The starting design was a nanobody that sat with all three CDR loops against the strands and adjoining loops of its target, a beta-lactamase-inhibitor-like PepSY-like domain-containing protein from Arsenicibacter rosenii. All structures and binding outcomes described here were computed, and none was measured.

Target sequence: MPQFLEQFIEEDEVNNSEVERLNQANTAMLPASIEHLPKETIKFISQKNILADDIYTADEELTIVFYNHGKKHIVDFYPNGEIAFVIKDGNNFKTWDLNEETFYDTLINNVE

Starting nanobody: EVQLVESGGGLVQPGGSLRLSCAASGFTVRTHFMSWVRQAPGKGLEWVSYIYGARGETNYADSVKGRFTISRDNSKNTLYLQMNSLRAEDTASYYCARFTNSPDGSNVWGQGTLVTVSS

This is the structural model for those sequences.
């Protein structure tokens, strides 16, 4: 396989591997309106060369945690269709209550 | 309609304890970033504590670390602040709040509950 093509295959394999981490961890029963957004989160951070630090389900919600520029980012997906996004920077924080319509723009505008 | 209602304030001697409650209606405490904020007489607002996320991650202002504990009871949709080893400088109106940076959202505040720490 040409080394040039290995670059593209390796990136695809990392993205698929993180998606499989998501699928293995995700036991949440998310509504159809948002059930695709956890995967979109993984794809988004993969494009920035960020791997999820943790992907887990607790009490029915799915959580994705990642770090970027030393800041902790947390995305929580709830069975009632709510989405919470938090960025922690030391003692400072920003929080967003997201839905399907605001999800992409908020991540694009606030994840550096 | 979205509401936060604090209770549990009162007069207490230095070294004493109080537990504040914040009953929420119209939204779910578990799925939101929730805070306690206080305002001493004649002073500005001071952030005290927050709780967020599925695991209930918490943080505290340095002035209250080790003395105050934020918690929530999701079955009662209620936020709590356990205040121990109270000092005169803890005298304030205490507010629970739901904060958001979402441009189409608004912050929600309770009416406050007064805590007076005095001999």

Residues are numbered sequentially along each chain, without an antibody numbering scheme. CDR1 reached the target's acidic D59, E61 and E82 and its aromatic Y78, F93 and T95's neighbouring surface. CDR2 covered target I74 and V86 and formed salt bridges with D54, K72 and K88. CDR3 ran along the target strand from K94 to D97. Each step altered the nanobody and was compared with the parent sequence, the best design up to that point.

## Step 1: T31V and S102F

T31 in CDR1 rested against target Y78 and hydrogen-bonded to E82, while S102 in CDR3 bonded to the backbone of target D97. Predicted affinity fell sharply. No reliable pose emerged, so new contacts could not be assigned. Both substitutions removed a hydroxyl, and either may have been responsible.

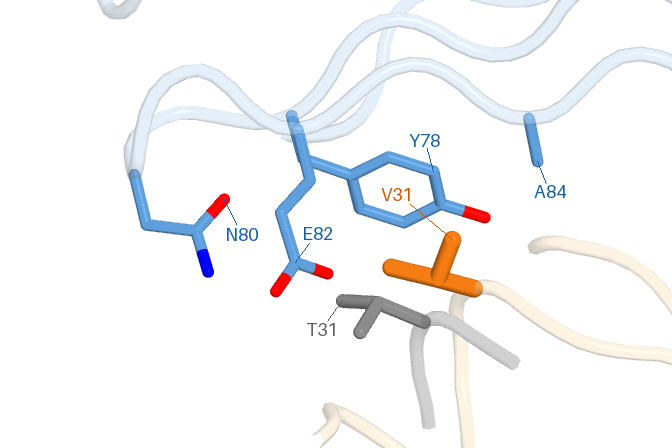
T31V near target Y78 and E82, with the old side chain gray, the new one orange and target residues blue. Dashes in these pictures mark polar contacts in a single prediction; the text counts only contacts that most of the models share.

## Step 2: G53R and N59G

In CDR2, G53 grazed target D76 and Y78, and N59 grazed target K88 and N91. Predicted affinity held about level, and the parent sequence stayed. R53 formed salt bridges with target E61 and D76 and hydrogen bonds with Y56 and T63. G59 made no lasting contact, and nanobody R30 lost its salt bridges.

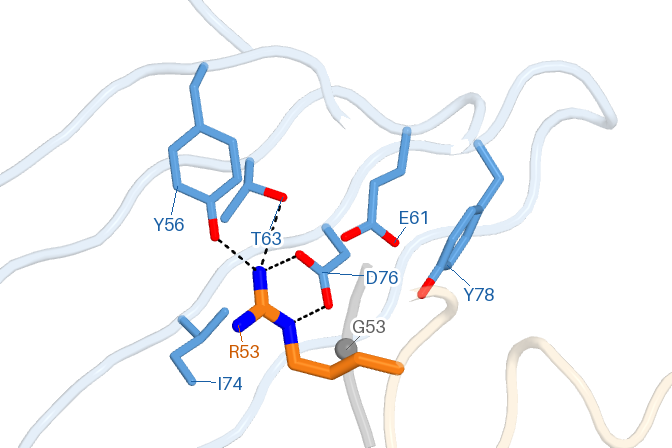
G53R among target Y56, E61, T63 and D76.

## Step 3: G53R

The glycine beside target D76 and Y78 was now replaced alone. This time predicted affinity fell. R53 met target I74 and paired with D76, but lacked the wider network of step 2, while nanobody R30 again lost its bridges. Fitting an arginine here may carry a cost that one charge pair does not repay.

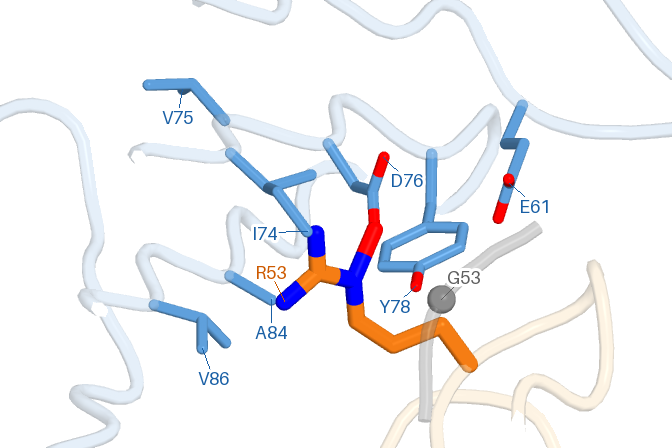
G53R beside target I74 and D76.

## Step 4: S102T

S102 hydrogen-bonded to the backbone of target D97. With threonine, predicted affinity was essentially unchanged, and the substitution was not kept. T102 made the same bond, suggesting that either small hydroxyl side chain serves.

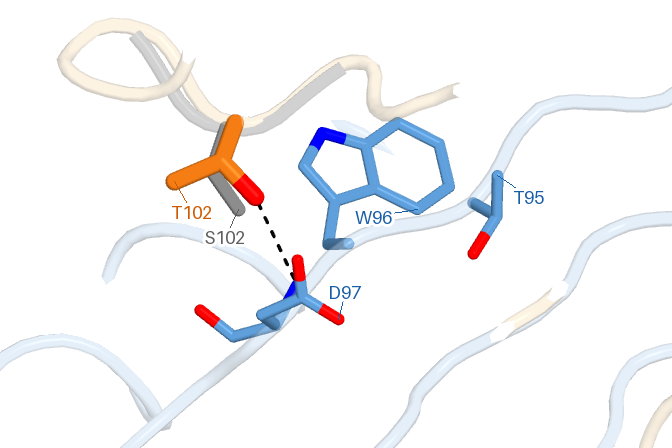
S102T near target W96 and D97.

## Step 5: R30S

R30 in CDR1 formed salt bridges with target D59 and E61. Its replacement made little difference to predicted affinity, and the parent sequence stood. S30 only brushed target Y78. The bridges apparently contributed little, as is common where water competes for charged groups.

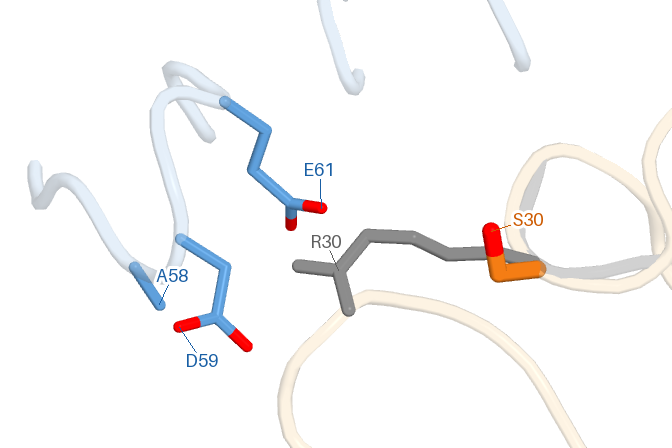
R30S near target D59 and E61.

## Step 6: S102W

Tryptophan replaced the serine bonded to the backbone of target D97. Predicted affinity fell. W102 lay against target F93 and took over the backbone pairing with T95 from nanobody N101, while nanobody T100 lost its bond to D97. The large ring seems to have shifted CDR3 along the strand.

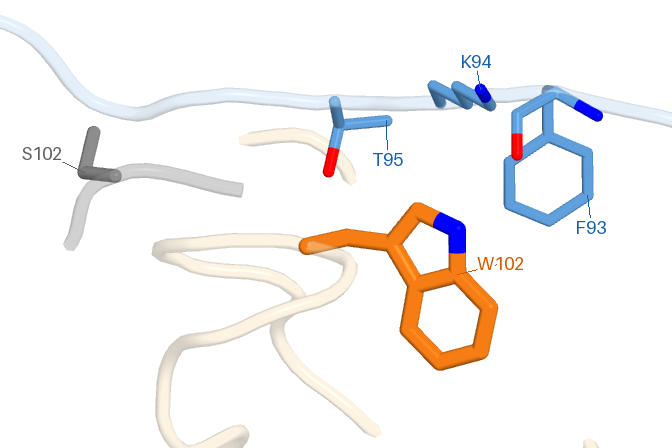
S102W near target F93, K94 and T95, with the old binder laid onto the new pose.

## Step 7: F33L and Y52F

F33 in CDR1 contacted target F93 and T95, and Y52 in CDR2 covered target I74 and V86. Predicted affinity rose, and this design became the parent sequence. L33 touched target V86 and F93, while F52 added D76 and A84 to the tyrosine's contacts. A smaller side chain and the removal of a hydroxyl may have allowed a closer fit on this largely hydrophobic patch, though neither substitution was tested alone.

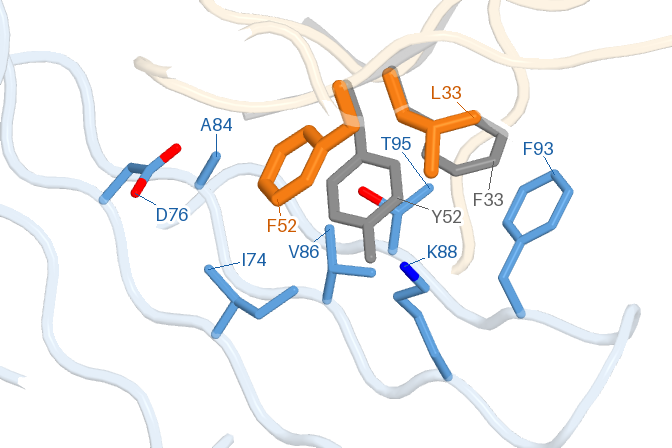
Y52F and F33L over target I74, A84, V86 and F93.

## Step 8: R55F

R55 in CDR2 lay against target Y56 and formed a salt bridge with D54. A steep fall in predicted affinity followed. F55 still touched Y56 but could not pair with D54. Arginine offers both a flat surface and a positive charge, and the ring evidently could not stand in for that combination.

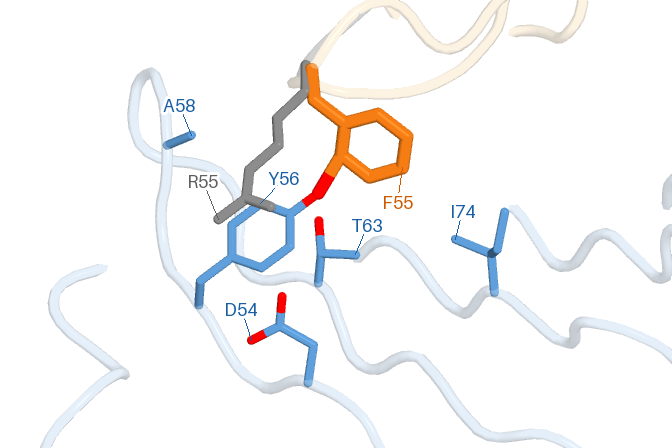
R55F beside target D54 and Y56.

## Step 9: E57I

E57 in CDR2 bridged target K72 and K88. Isoleucine lowered predicted affinity. I57 made only glancing contact with target Y56 and I74, so the likely cause was the loss of an acidic partner for the lysines, with little packing in return.

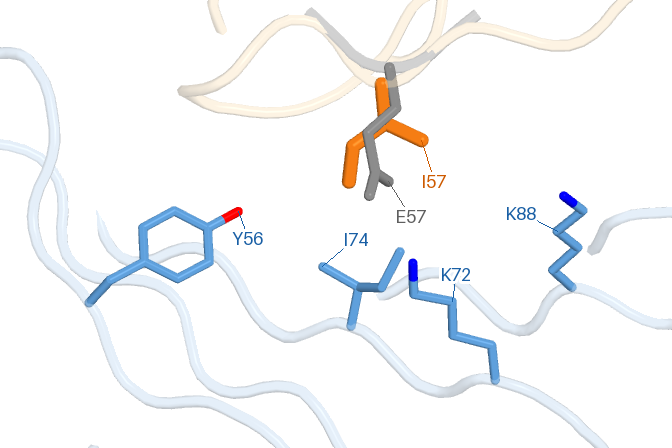
E57I near target K72, I74 and K88.

## Step 10: T31H

T31 touched target Y78 and hydrogen-bonded to E82. Predicted affinity rose with histidine, which joined L33 and F52 in the new parent sequence. H31 kept both interactions, and nanobody L33 gained contact with target T95. An imidazole may suit the tyrosine ring better while still donating a hydrogen bond, although the similar contacts leave this uncertain.

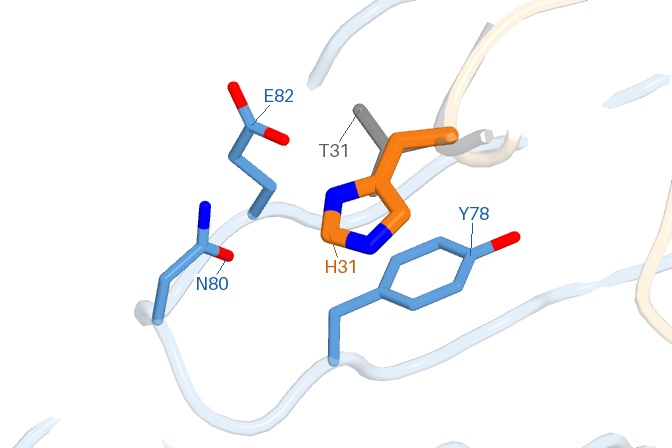
T31H beside target Y78 and E82.

## Step 11: F52H and N59S

F52 covered target I74 and V86, and N59 now hydrogen-bonded to target N91 and the backbone of G90. The pair left predicted affinity about the same and was not adopted. H52 kept the hydrophobic contacts, touched target K88 and bonded to D76, while S59 retained the bond to N91. A polar ring thus seemed acceptable at 52, at least alongside S59.

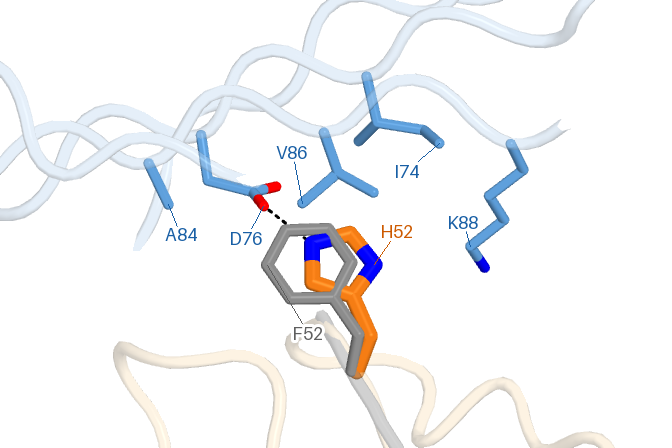
F52H among target I74, D76, V86 and K88.

## Step 12: F99L

F99 in CDR3 only skimmed target F93 and T95. Predicted affinity scarcely moved, and phenylalanine was retained. L99 likewise skimmed T95, consistent with a position that contributes little directly.

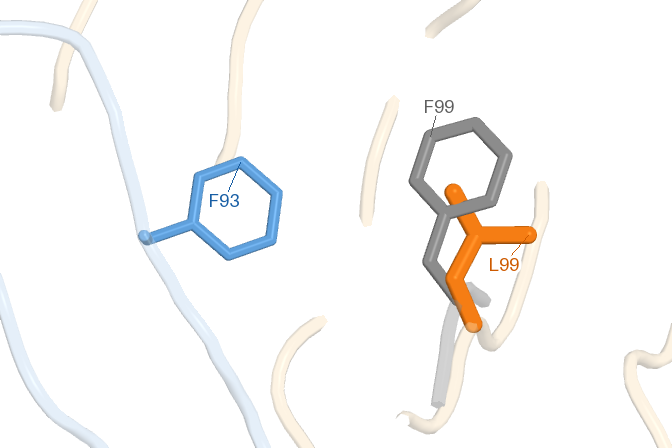
F99L near target F93.

## Step 13: N101E

N101 in CDR3 lay against target K94 and W96 and bonded to the backbone of T95, partly through its own backbone. There was no clear change in predicted affinity, so the parent sequence stayed. E101 preserved the packing and the backbone pairing, which probably matter more than side-chain charge. A new salt bridge from nanobody R98 to target D97 brought no net benefit.

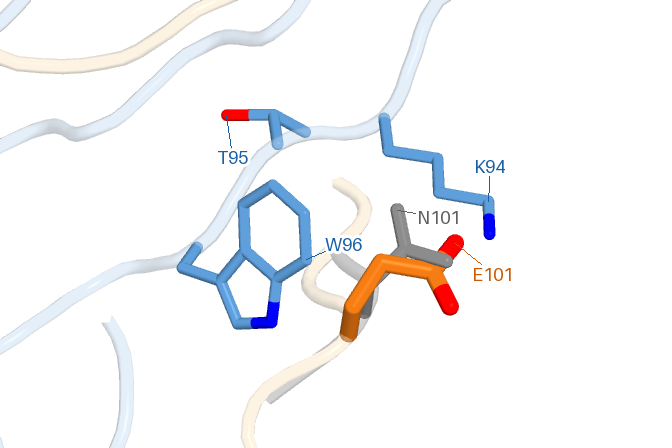
N101E along target K94, T95 and W96.

## Step 14: R55G and S102D

R55 engaged target D54 and Y56, and S102 bonded to the backbone of target D97. Predicted affinity fell. G55 had no persistent contact, and D102 lost the bond while bringing a negative charge near D97. Either could have hurt. The fall was milder than with R55F, so losing the D54 bridge probably explains only part of that earlier result.

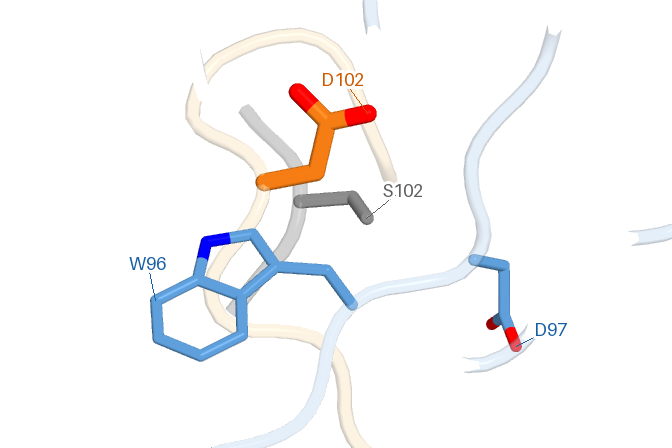
S102D near target W96 and D97.

## Step 15: L33Y

L33 nestled against target V86, F93 and T95. With tyrosine, predicted affinity fell a long way. Y33 touched F93 and T95 but missed V86, just as the original phenylalanine had. This suggests that a branched aliphatic side chain fits better here than a long ring.

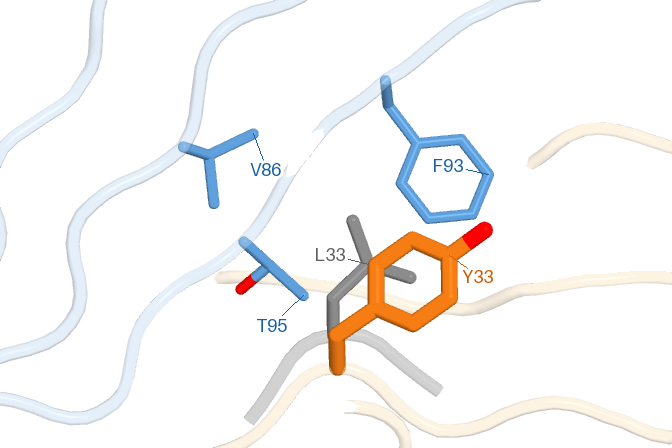
L33Y against target V86, F93 and T95.

## Step 16: H31W and S102V

H31 touched target Y78 and bonded to E82, and S102 bonded to the backbone of target D97. The fall in predicted affinity was large. W31 spread over target Y78, P79 and N80, and V102 touched W96 and D97, but both original hydrogen bonds disappeared. The added surface apparently did not compensate, though the blame cannot be divided.

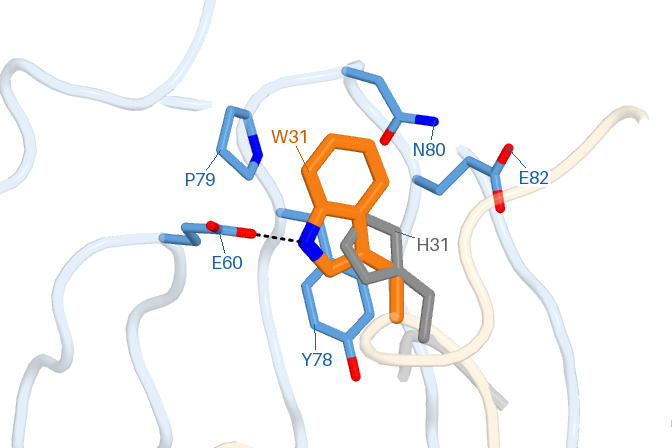
H31W near target Y78, P79, N80 and E82.

## Step 17: L33D and F52L

L33 and F52 together covered target I74, V86, F93 and T95. Predicted affinity fell heavily. D33 touched F93 and hydrogen-bonded to T95, while L52 moved to F93, leaving neither on I74 or V86. A charge on a hydrophobic surface, the loss of the ring at 52, or both may account for the result.

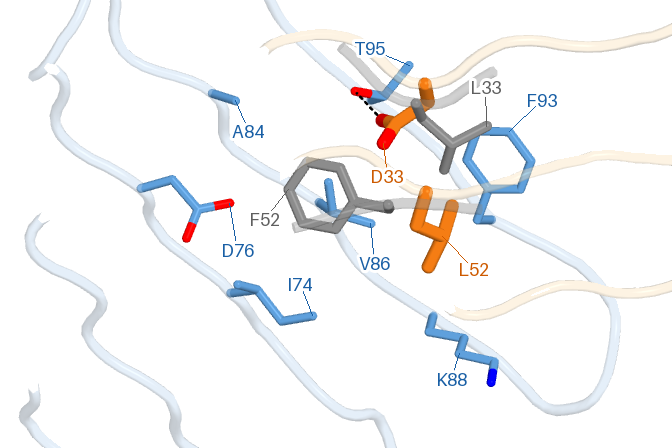
L33D and F52L near target I74, V86, F93 and T95.

## Step 18: E57D

E57 paired with target K72 and K88. Predicted affinity remained comparable, and glutamate stayed. The shorter D57 bridged only K72. Taken with E57I, this suggests that an acid matters here more than reaching both lysines.

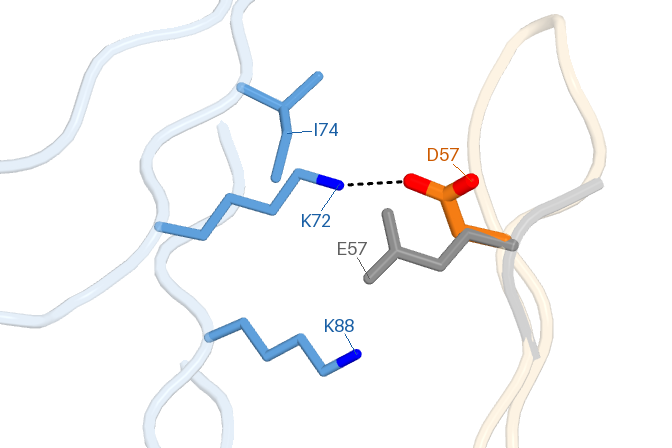
E57D near target K72 and K88.

## Step 19: H31F and S102K

H31 engaged target Y78 and E82, while S102 bonded to the backbone of target D97. Predicted affinity fell markedly. F31 touched target Y78 and N80 but could not bond to E82, and K102 merely brushed W96, forming no bridge to D97. As in step 16, both hydrogen bonds were lost together, so their separate importance remained unresolved.

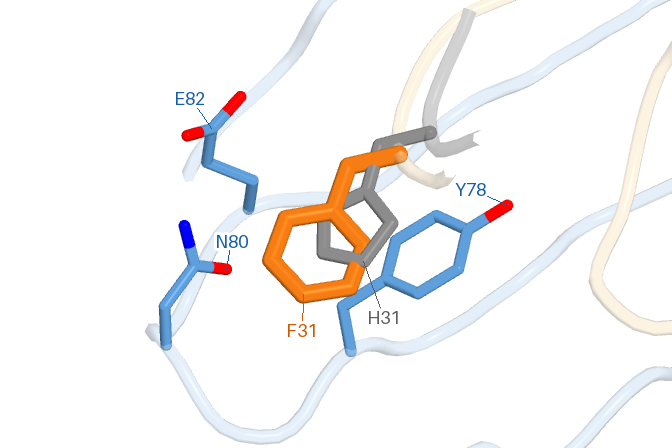
H31F near target Y78, N80 and E82.

## The final design

The best design was that of step 10, carrying T31H, F33L and Y52F. Its predicted affinity was far above that of the start, and its interface was modelled with confidence.

Final nanobody: EVQLVESGGGLVQPGGSLRLSCAASGFTVRHHLMSWVRQAPGKGLEWVSYIFGARGETNYADSVKGRFTISRDNSKNTLYLQMNSLRAEDTASYYCARFTNSPDGSNVWGQGTLVTVSS

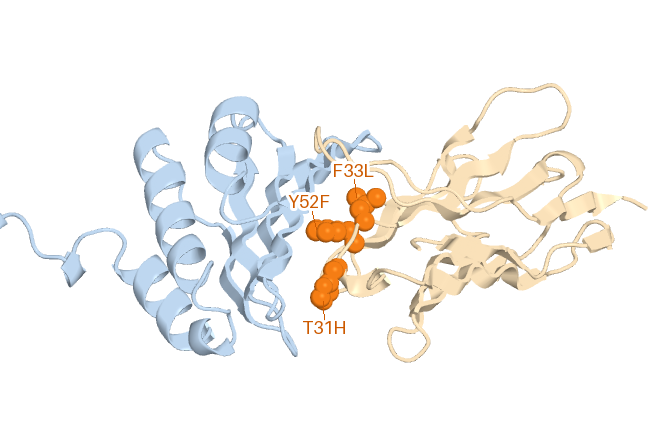
The final complex, with the target pale blue, the binder pale orange and side chains that differ from the start shown as orange spheres.

## What the target wants

The predictions favored close coverage of target I74, V86 and F93, with leucine at nanobody position 33 and a ring such as phenylalanine at 52. Around this patch they favored specific polar partners: histidine at 31 for target Y78 and E82, arginine at 55 for target D54 and Y56, and an acid at 57 for target K72. In CDR3 they favored backbone pairing from position 101 to target T95, and serine or threonine at 102 for the backbone of target D97. Nanobody positions 30, 99 and 101 tolerated the replacements tried.

The predictions argued against tyrosine at 33, arginine alone at 53, phenylalanine at 55, isoleucine at 57 and tryptophan at 102. Hydrophobic residues at 31 and charges at 33 or 102 also fared poorly, but were tested only in combination. In these models, extra bulk did not make up for a lost, well-placed polar interaction.